Q: One phenylalanine on a helix of the target lies against three aromatic side chains of a 69-residue minibinder. The target is a putative lincosamide nucleotidyltransferase from Tetragenococcus halophilus, or possibly one domain of it.

Target sequence: MCLVDKNGTLRQNLQILKESDINRRTTENIEQVYNNFLNAFLFGINVWKRGEHARALECLYYTQRFYLQLIRITEKTTNHWVNPFTQLENELSNKAYESFKKGTAPLKNEAIHEAYIHLLKSSKKILKQLGQEYSVTDFTQIIKEIEAYSLEN

Starting binder: HMTLEELLEEFEKLLEEAEKSGDVSKFIPKIPKSFQKIAFKLASSDDDELFEKAYELFERAIDLIIMSQ

Computed backbone of the complex, before any changes:
């Protein structure tokens, strides 16, 4: 019985230890996370443009997930990697937490769009900051295309 | 060149290979690139059935990415 994790606490603790052993602060991982972010963003914007606001809000969660992984790289708090929402109030700087809050939205058409746009613009600043320490590929042109697309109509 | 339907079929095959593989990590870098092509093509499509297929594949892709982390 004591070897069985009935409440999930042992597995949560083991997951944290496993995540802290993996180096998430690498050029390869930054590029992979940012590509994941851009894909989640694009899909969410496509859903939003089709008028499915509730699904677009659900999809915003995926975009937020990868955005938070980028934030955790810059703040050296990658110990909660697989679920990056964990303990945000305690593990993000006040500035980072306030920026994340602007990337959230109620179920309202304009608010959802504004949250997506904020996350994209904020992610561009984060990537520029990371580019000072890491040799990250140049995303400037693809970001410009995606931002223009997201603001059409 | 490739139609949205052809891109979706190709992407589904990629995801199926990844789902059957014992080493998902070698497929993970390909997923964002393939889906980016699809996402831009969706912008000019009014086909609801193809859109719902794309949604299904996107969710499968996200599941694979999360599982690989």
């Amino acid at each position: 019985m004591c070897l069985v994790d009935k409440n999930g606490t042992l597995r949560q603790n083991l997951q944290i230890l496993k995540e802290s052993d993996i180096n998430r602060r690498t050029t390869e991982n930054i590029e992979q996370v940012y590509n994941n972010f851009l894909n989640a963003f694009l899909f969410g914007i496509n859903v939003w443009k089709r008028g499915e606001h509730a699904r677009a809000l659900e999809c915003l969660y995926y975009t937020q997930r990868f955005y938070l992984q980028l934030i955790r790289i810059t703040e050296k708090t990658t110990n909660h990697w697989v679920n990056p929402f964990t303990q945000l109030e305690n593990e993000l700087s006040n500035k980072a937490y306030e920026s994340f809050k602007k990337g959230t939205a109620p179920l309202k058409n304009e608010a959802i769009h504004e949250a997506y746009i904020h996350l994209l613009k904020s992610s561009k600043k984060i990537l520029k900051q990371l580019g000072q320490e890491y040799s990250v590929t140049d995303f400037t042109q693809i970001i410009k295309e995606i931002e223009a697309y997201s603001l059409e109509n | 060149h490739m139609t949205l339907e052809e891109l979706l079929e190709e992407f589904e095959k990629l995801l199926e290979e990844a789902e059957k593989s014992g080493d998902v990590s070698k497929f993970i870098p390909k997923i964002p690139k393939s889906f980016q092509k699809i996402a831009f093509k969706l912008a000019s499509s009014d086909d609801d059935e193809l859109f719902e297929k794309a949604y299904e594949l996107f969710e499968r892709a996200i599941d694979l990415i999360i599982m690989s982390q």

How do the two meet?

A: That phenylalanine is target F43, and binder F35, Y55 and F58 rest on it from helices 2 and 3. All structures and binding effects here are inferred by computation, not observed. Each variant is compared with the baseline, the best design so far.

Q: Binder A39, in helix 2, touches target L42 and has a backbone hydrogen bond with target N46. Is A39V an upgrade or a downgrade?

A: A predicted upgrade, so it joins the baseline. Valine keeps both contacts, while binder F51 shifts from target N46 to F43 and binder Y55 loses its hydrogen bond to target E58. The slightly larger side chain probably fills the space better.

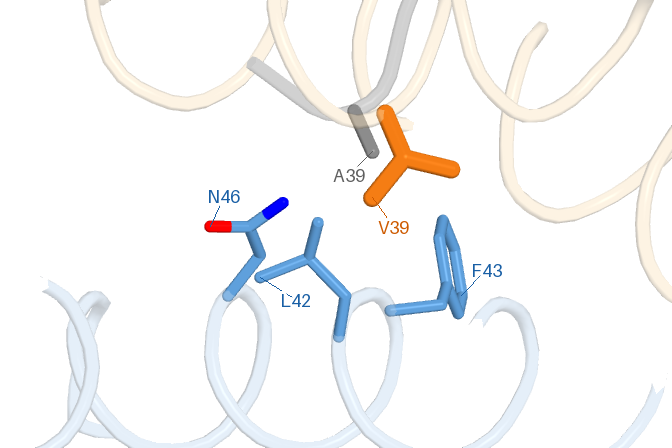
A39V beside target L42, F43 and N46, with the old side chain gray, the new one orange and the target's residues blue. Throughout, dashed lines are the polar contacts of just the one model drawn; only those that persist from model to model count as bonds in the text.

Q: If we introduce V39F at that same spot against target L42 and N46, should we expect improvement?

A: No, expect a steep decline. Phenylalanine still meets L42, but the bond to N46 goes, and binder Q36 and F40 lose contacts too. The ring seems too large for a space that suits valine.

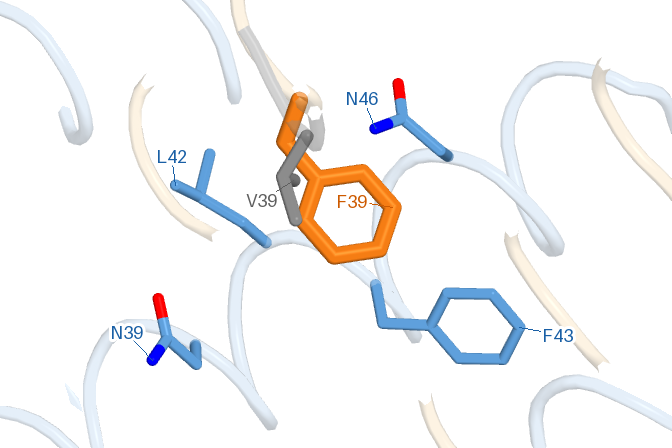
V39F with target N39, L42, F43 and N46.

Q: Binder F58, in helix 3, lies against target A40, F43 and Y62. Would F58L be preferred over the baseline?

A: No, the baseline is predicted to bind far better. Leucine reaches only F43. It is hydrophobic too, but apparently lacks the breadth to bridge all three residues.

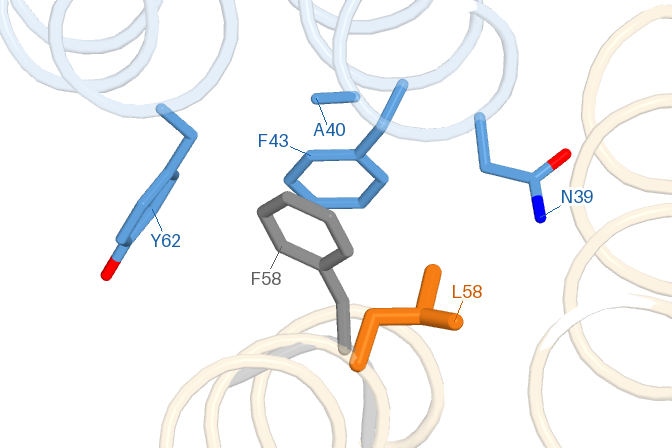
F58L with target N39, A40, F43 and Y62.

Q: Binder A54, also in helix 3, just grazes target F43. If the binder carries A54L, does binding get stronger?

A: No, the modelled binding weakens sharply. Leucine gets no more purchase on target F43, binder L42 and F51 lose touch with that ring, and binder V39 loses its bond to target N46. The added bulk may displace its neighbors.

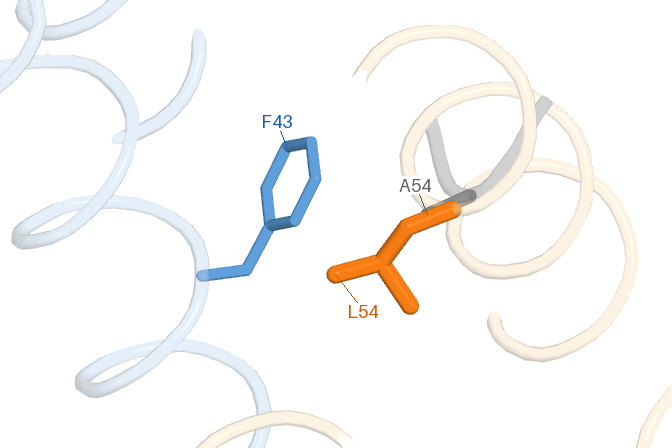
A54L next to target F43.

Q: In helix 3, binder F51 contacts target F43, V47 and R50, and binder Y55 contacts target F43, R55 and C59. Tell me what F51K with Y55R does to affinity.

A: It lowers predicted affinity greatly. The variant cannot be placed reliably on the target, so its contacts are unknown. Trading two rings for positive charges near two target arginines plausibly costs packing and adds repulsion, though the mutations' effects cannot be separated.

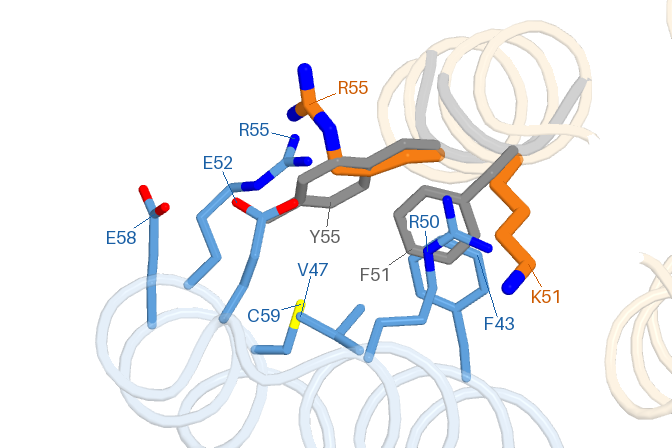
F51K and Y55R laid onto the earlier design's pose, with target F43, V47, R50, E52, R55, E58 and C59.

Q: Binder Q36, in helix 2, hydrogen-bonds to target N39 and touches target I142. Determine whether Q36L retains, exceeds or falls short of the baseline's binding.

A: It falls far short in the prediction. Leucine rests on N39 and keeps a backbone hydrogen bond there, but leaves I142. Its side chain cannot hydrogen-bond, which probably matters beside the target's asparagines.

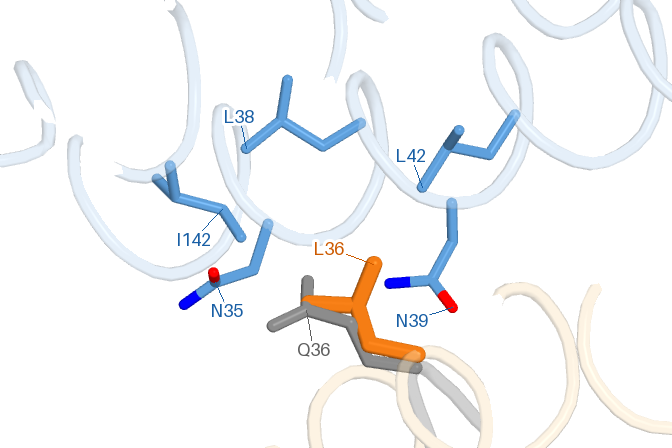
Q36L with target N35, L38, N39, L42 and I142.

Q: Is F51M, replacing the binder ring that covers target F43, V47 and R50, an upgrade or a downgrade?

A: A large predicted downgrade. Methionine holds only R50, while binder L42 loses target F43 and binder Y55 loses target C59. A flexible chain seems a poor substitute for a broad, rigid ring here.

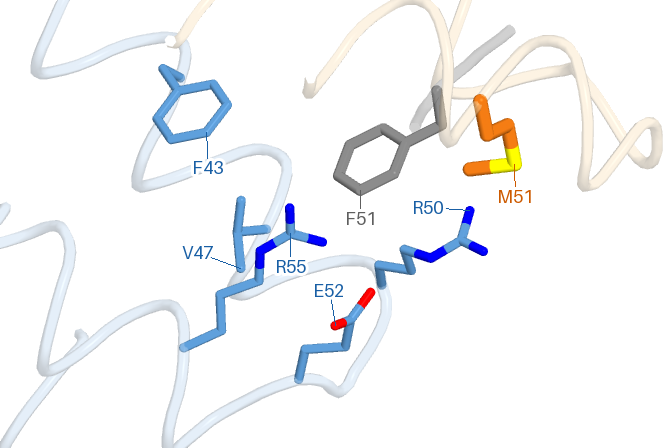
F51M with target F43, V47, R50, E52 and R55.

Q: Binder D47 sits in a loop without steady target contact. If we introduce D47G along with F51R, again replacing that ring, should we expect improvement?

A: No, expect a large decline. Glycine makes no lasting contact, arginine only brushes target R50, and binder F35 and L42 come off target F43. Losing the ring is a likely cause, as with F51M, but glycine could also loosen the loop.

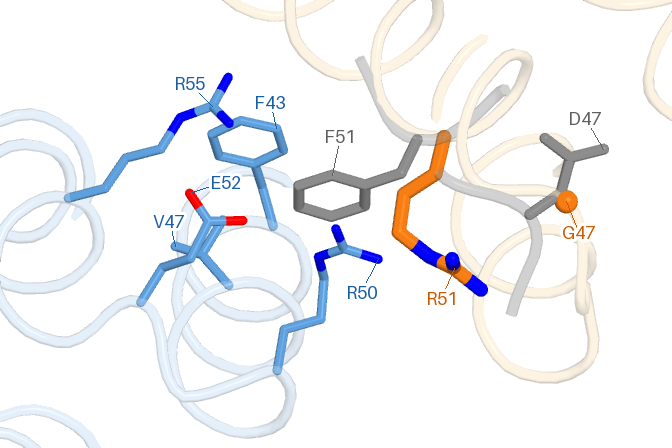
F51R and D47G with target F43, V47, R50, E52 and R55.

Q: Binder F40, in helix 2, nestles against target L42, I142 and I146. Would F40V together with Y55R, at the tyrosine on target F43, R55 and C59, be preferred over the baseline?

A: No, the baseline is predicted to bind better. Valine has no steady contact. The arginine keeps target F43 and R55 and forms a salt bridge with target E58, but loses C59 and brings its charge close to that of target R55. The bridge apparently cannot offset the combined costs.

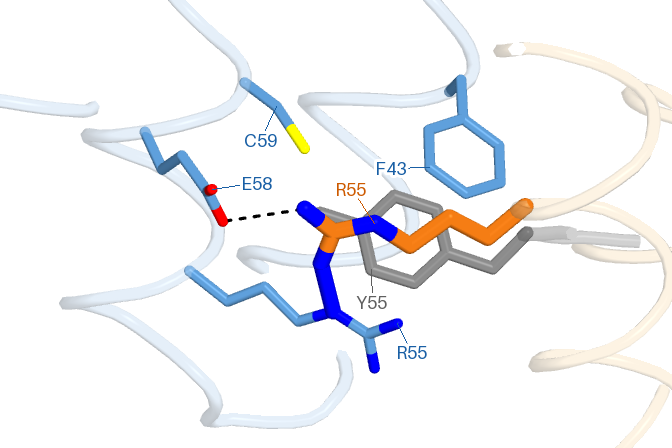
Y55R with target F43, R55, E58 and C59.

Q: If the binder carries D47E in that loop, which stands clear of the target, and Y55V in place of that tyrosine, does binding get stronger?

A: No, it is expected to weaken greatly. Glutamate finds no steady partner, valine retains only target F43, and binder F51 slips off that same residue. Valine is probably too short, although this pair does not isolate it.

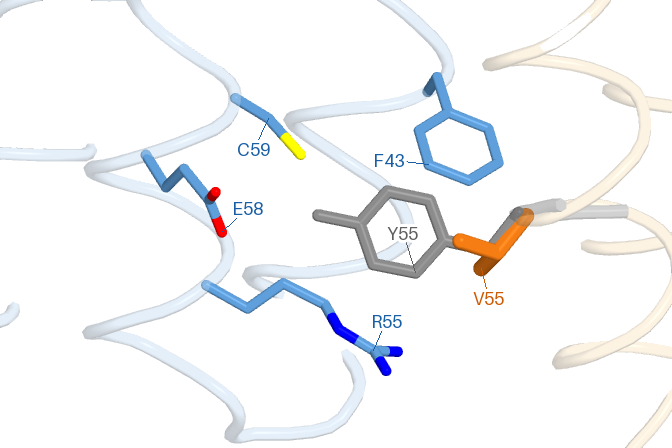
Y55V with target F43, R55, E58 and C59.

Q: Tell me what Y55L alone, at the position spanning target F43, R55 and C59, does to affinity.

A: It lowers computed affinity considerably. Leucine keeps F43 and R55 but misses C59, and binder V39 loses its bond to target N46. Every replacement so far that could be placed misses C59, suggesting that tyrosine's ring supplies the needed shape and reach.

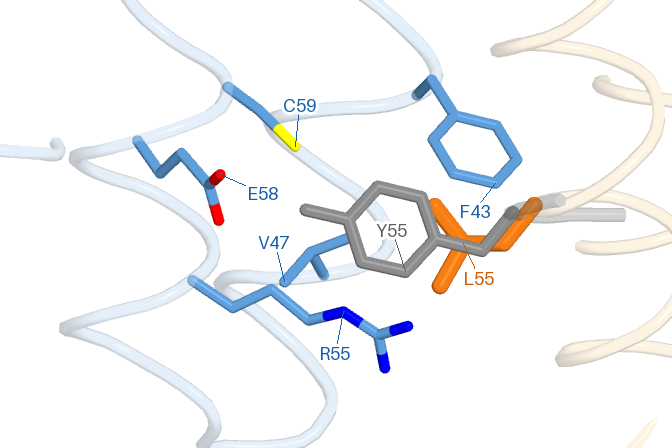
Y55L with target F43, V47, R55, E58 and C59.

Q: Binder I28, in helix 2, lightly touches target Q32. Determine whether I28V retains, exceeds or falls short of the baseline's binding.

A: It roughly retains the predicted binding, and the baseline stays. Valine skims Q32 likewise, and binder Q36 gains a hydrogen bond to target N35. One methyl group probably matters little at this edge.

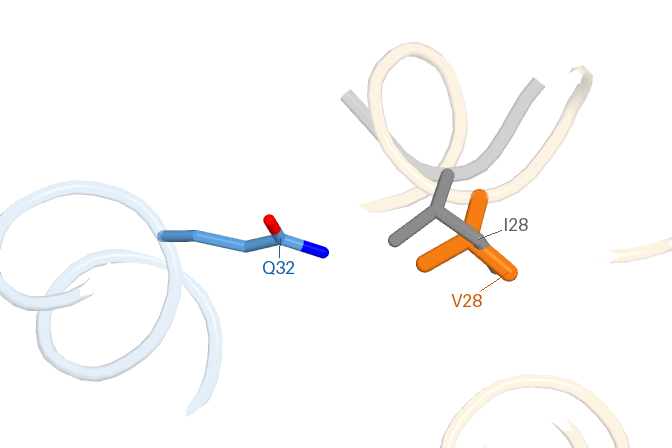
I28V next to target Q32.

Q: Binder A43, in helix 2, rests on target Y149. Is A43F an upgrade or a downgrade?

A: A predicted downgrade. The new ring keeps Y149 and adds target L42, I45, N46 and K49, yet binder F40 loses target I142 and I146, and binder Q36 also loses I142. The rigid ring may gain its contacts by prying its neighbors away.

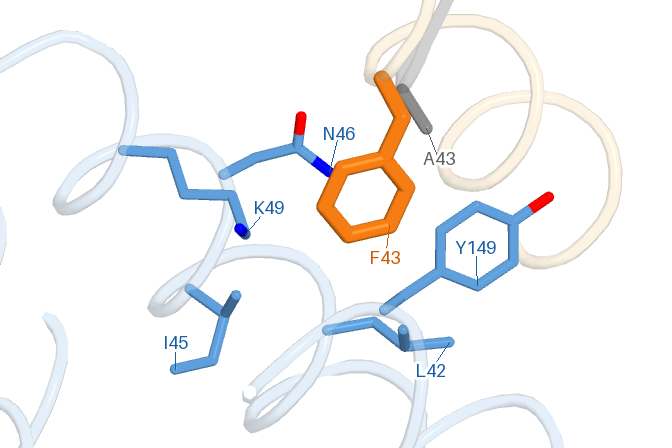
A43F with target L42, I45, N46, K49 and Y149.

Q: If we introduce Q36R, replacing the binder glutamine that meets target N39 and I142, should we expect improvement?

A: Yes, improvement is expected, and Q36R enters the baseline. Arginine hydrogen-bonds to target N39 and to both the side chain and backbone of target N35. Its length and multiple donors, which leucine lacks, seem to outweigh lost contact with target I142 and binder F40's loss of target I146.

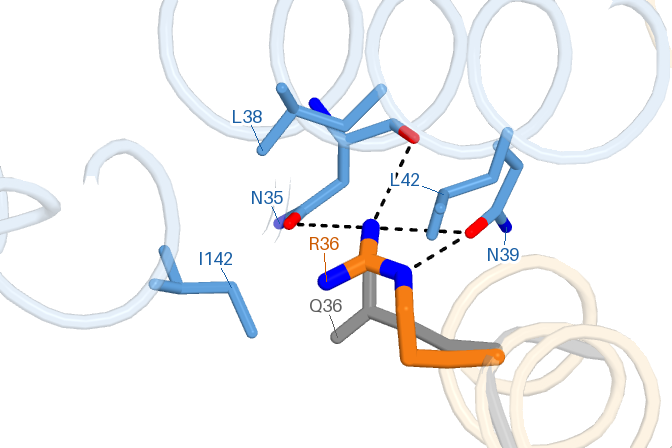
Q36R with target N35, L38, N39, L42 and I142.

Q: In helix 2, binder P32 has a backbone hydrogen bond with target N39, and binder A43 still touches target Y149. Would P32I with A43M be preferred over the baseline?

A: Yes, it is predicted to bind better, and both mutations carry forward. Isoleucine keeps the bond and lies along target Q32, N35 and N36. Methionine adds target L42 to Y149, perhaps bending to fit where phenylalanine cannot, though binder F51 loses target F43. Either mutation, or both, could account for the gain.

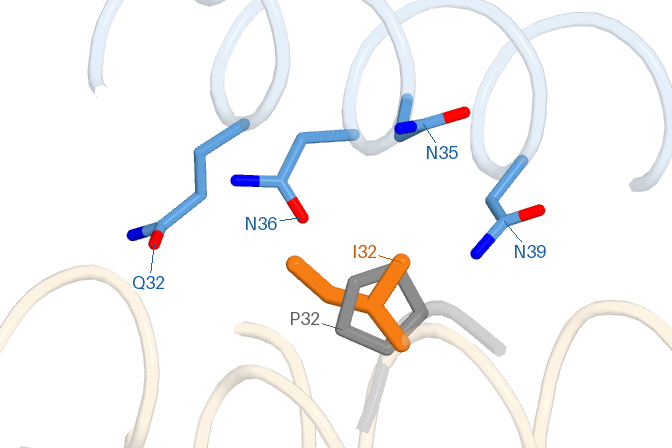
P32I with target Q32, N35, N36 and N39.

Q: Binder I32 now holds those contacts, and binder D47 just brushes target R50. If the binder carries I32L and D47E, does binding get stronger?

A: No, modelled binding stays about the same, so the baseline is kept. Leucine preserves target Q32, N36 and the backbone bond to N39 but drops N35, and glutamate makes no steady contact. Both conservative swaps appear tolerated, at least together.

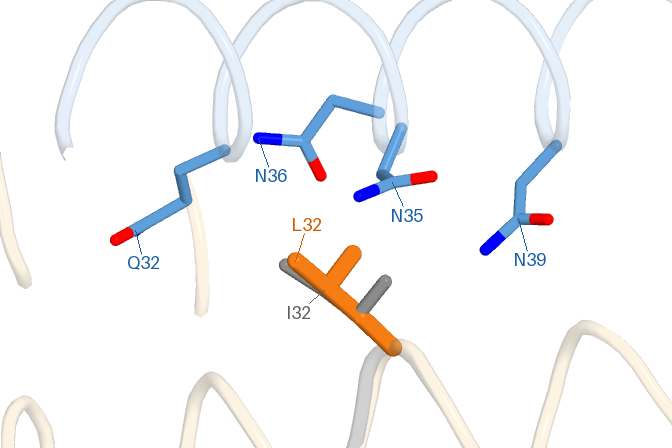
I32L with target Q32, N35, N36 and N39.

Q: Which design comes out best overall?

A: The one with P32I, Q36R, A39V and A43M, all in helix 2. It is predicted to bind far better than the starting binder, with a confidently modelled interface.

Final binder: HMTLEELLEEFEKLLEEAEKSGDVSKFIPKIIKSFRKIVFKLMSSDDDELFEKAYELFERAIDLIIMSQ

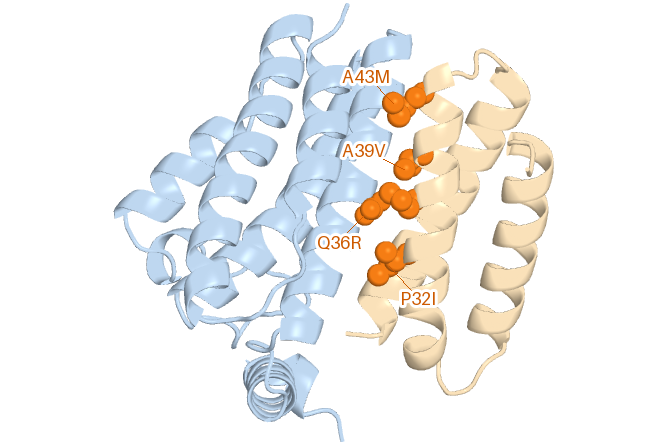
The final complex, with the target pale blue, the binder pale orange and side chains that differ from the start as orange spheres.

Q: What does this target want from a binder?

A: The predictions favor aromatic rings at binder 51, 55 and 58, covering target F43 and the surrounding A40, V47, R50, C59 and Y62. Binder F40 on target L42 and I142 also looks worth keeping, though it is never changed alone.

Along helix 2, they favor a long hydrogen-bond donor at binder 36 for target N35 and N39, and a small branched residue at binder 39 against target L42. Isoleucine or leucine at binder 32 and methionine at binder 43 fit too, with support only from combined mutations. Binder 28 and 47 seem to tolerate conservative changes.

The predictions argue against phenylalanine at binder 39 or 43, leucine at binder 36 or 54, and aliphatic or positively charged substitutes for the three rings of helix 3.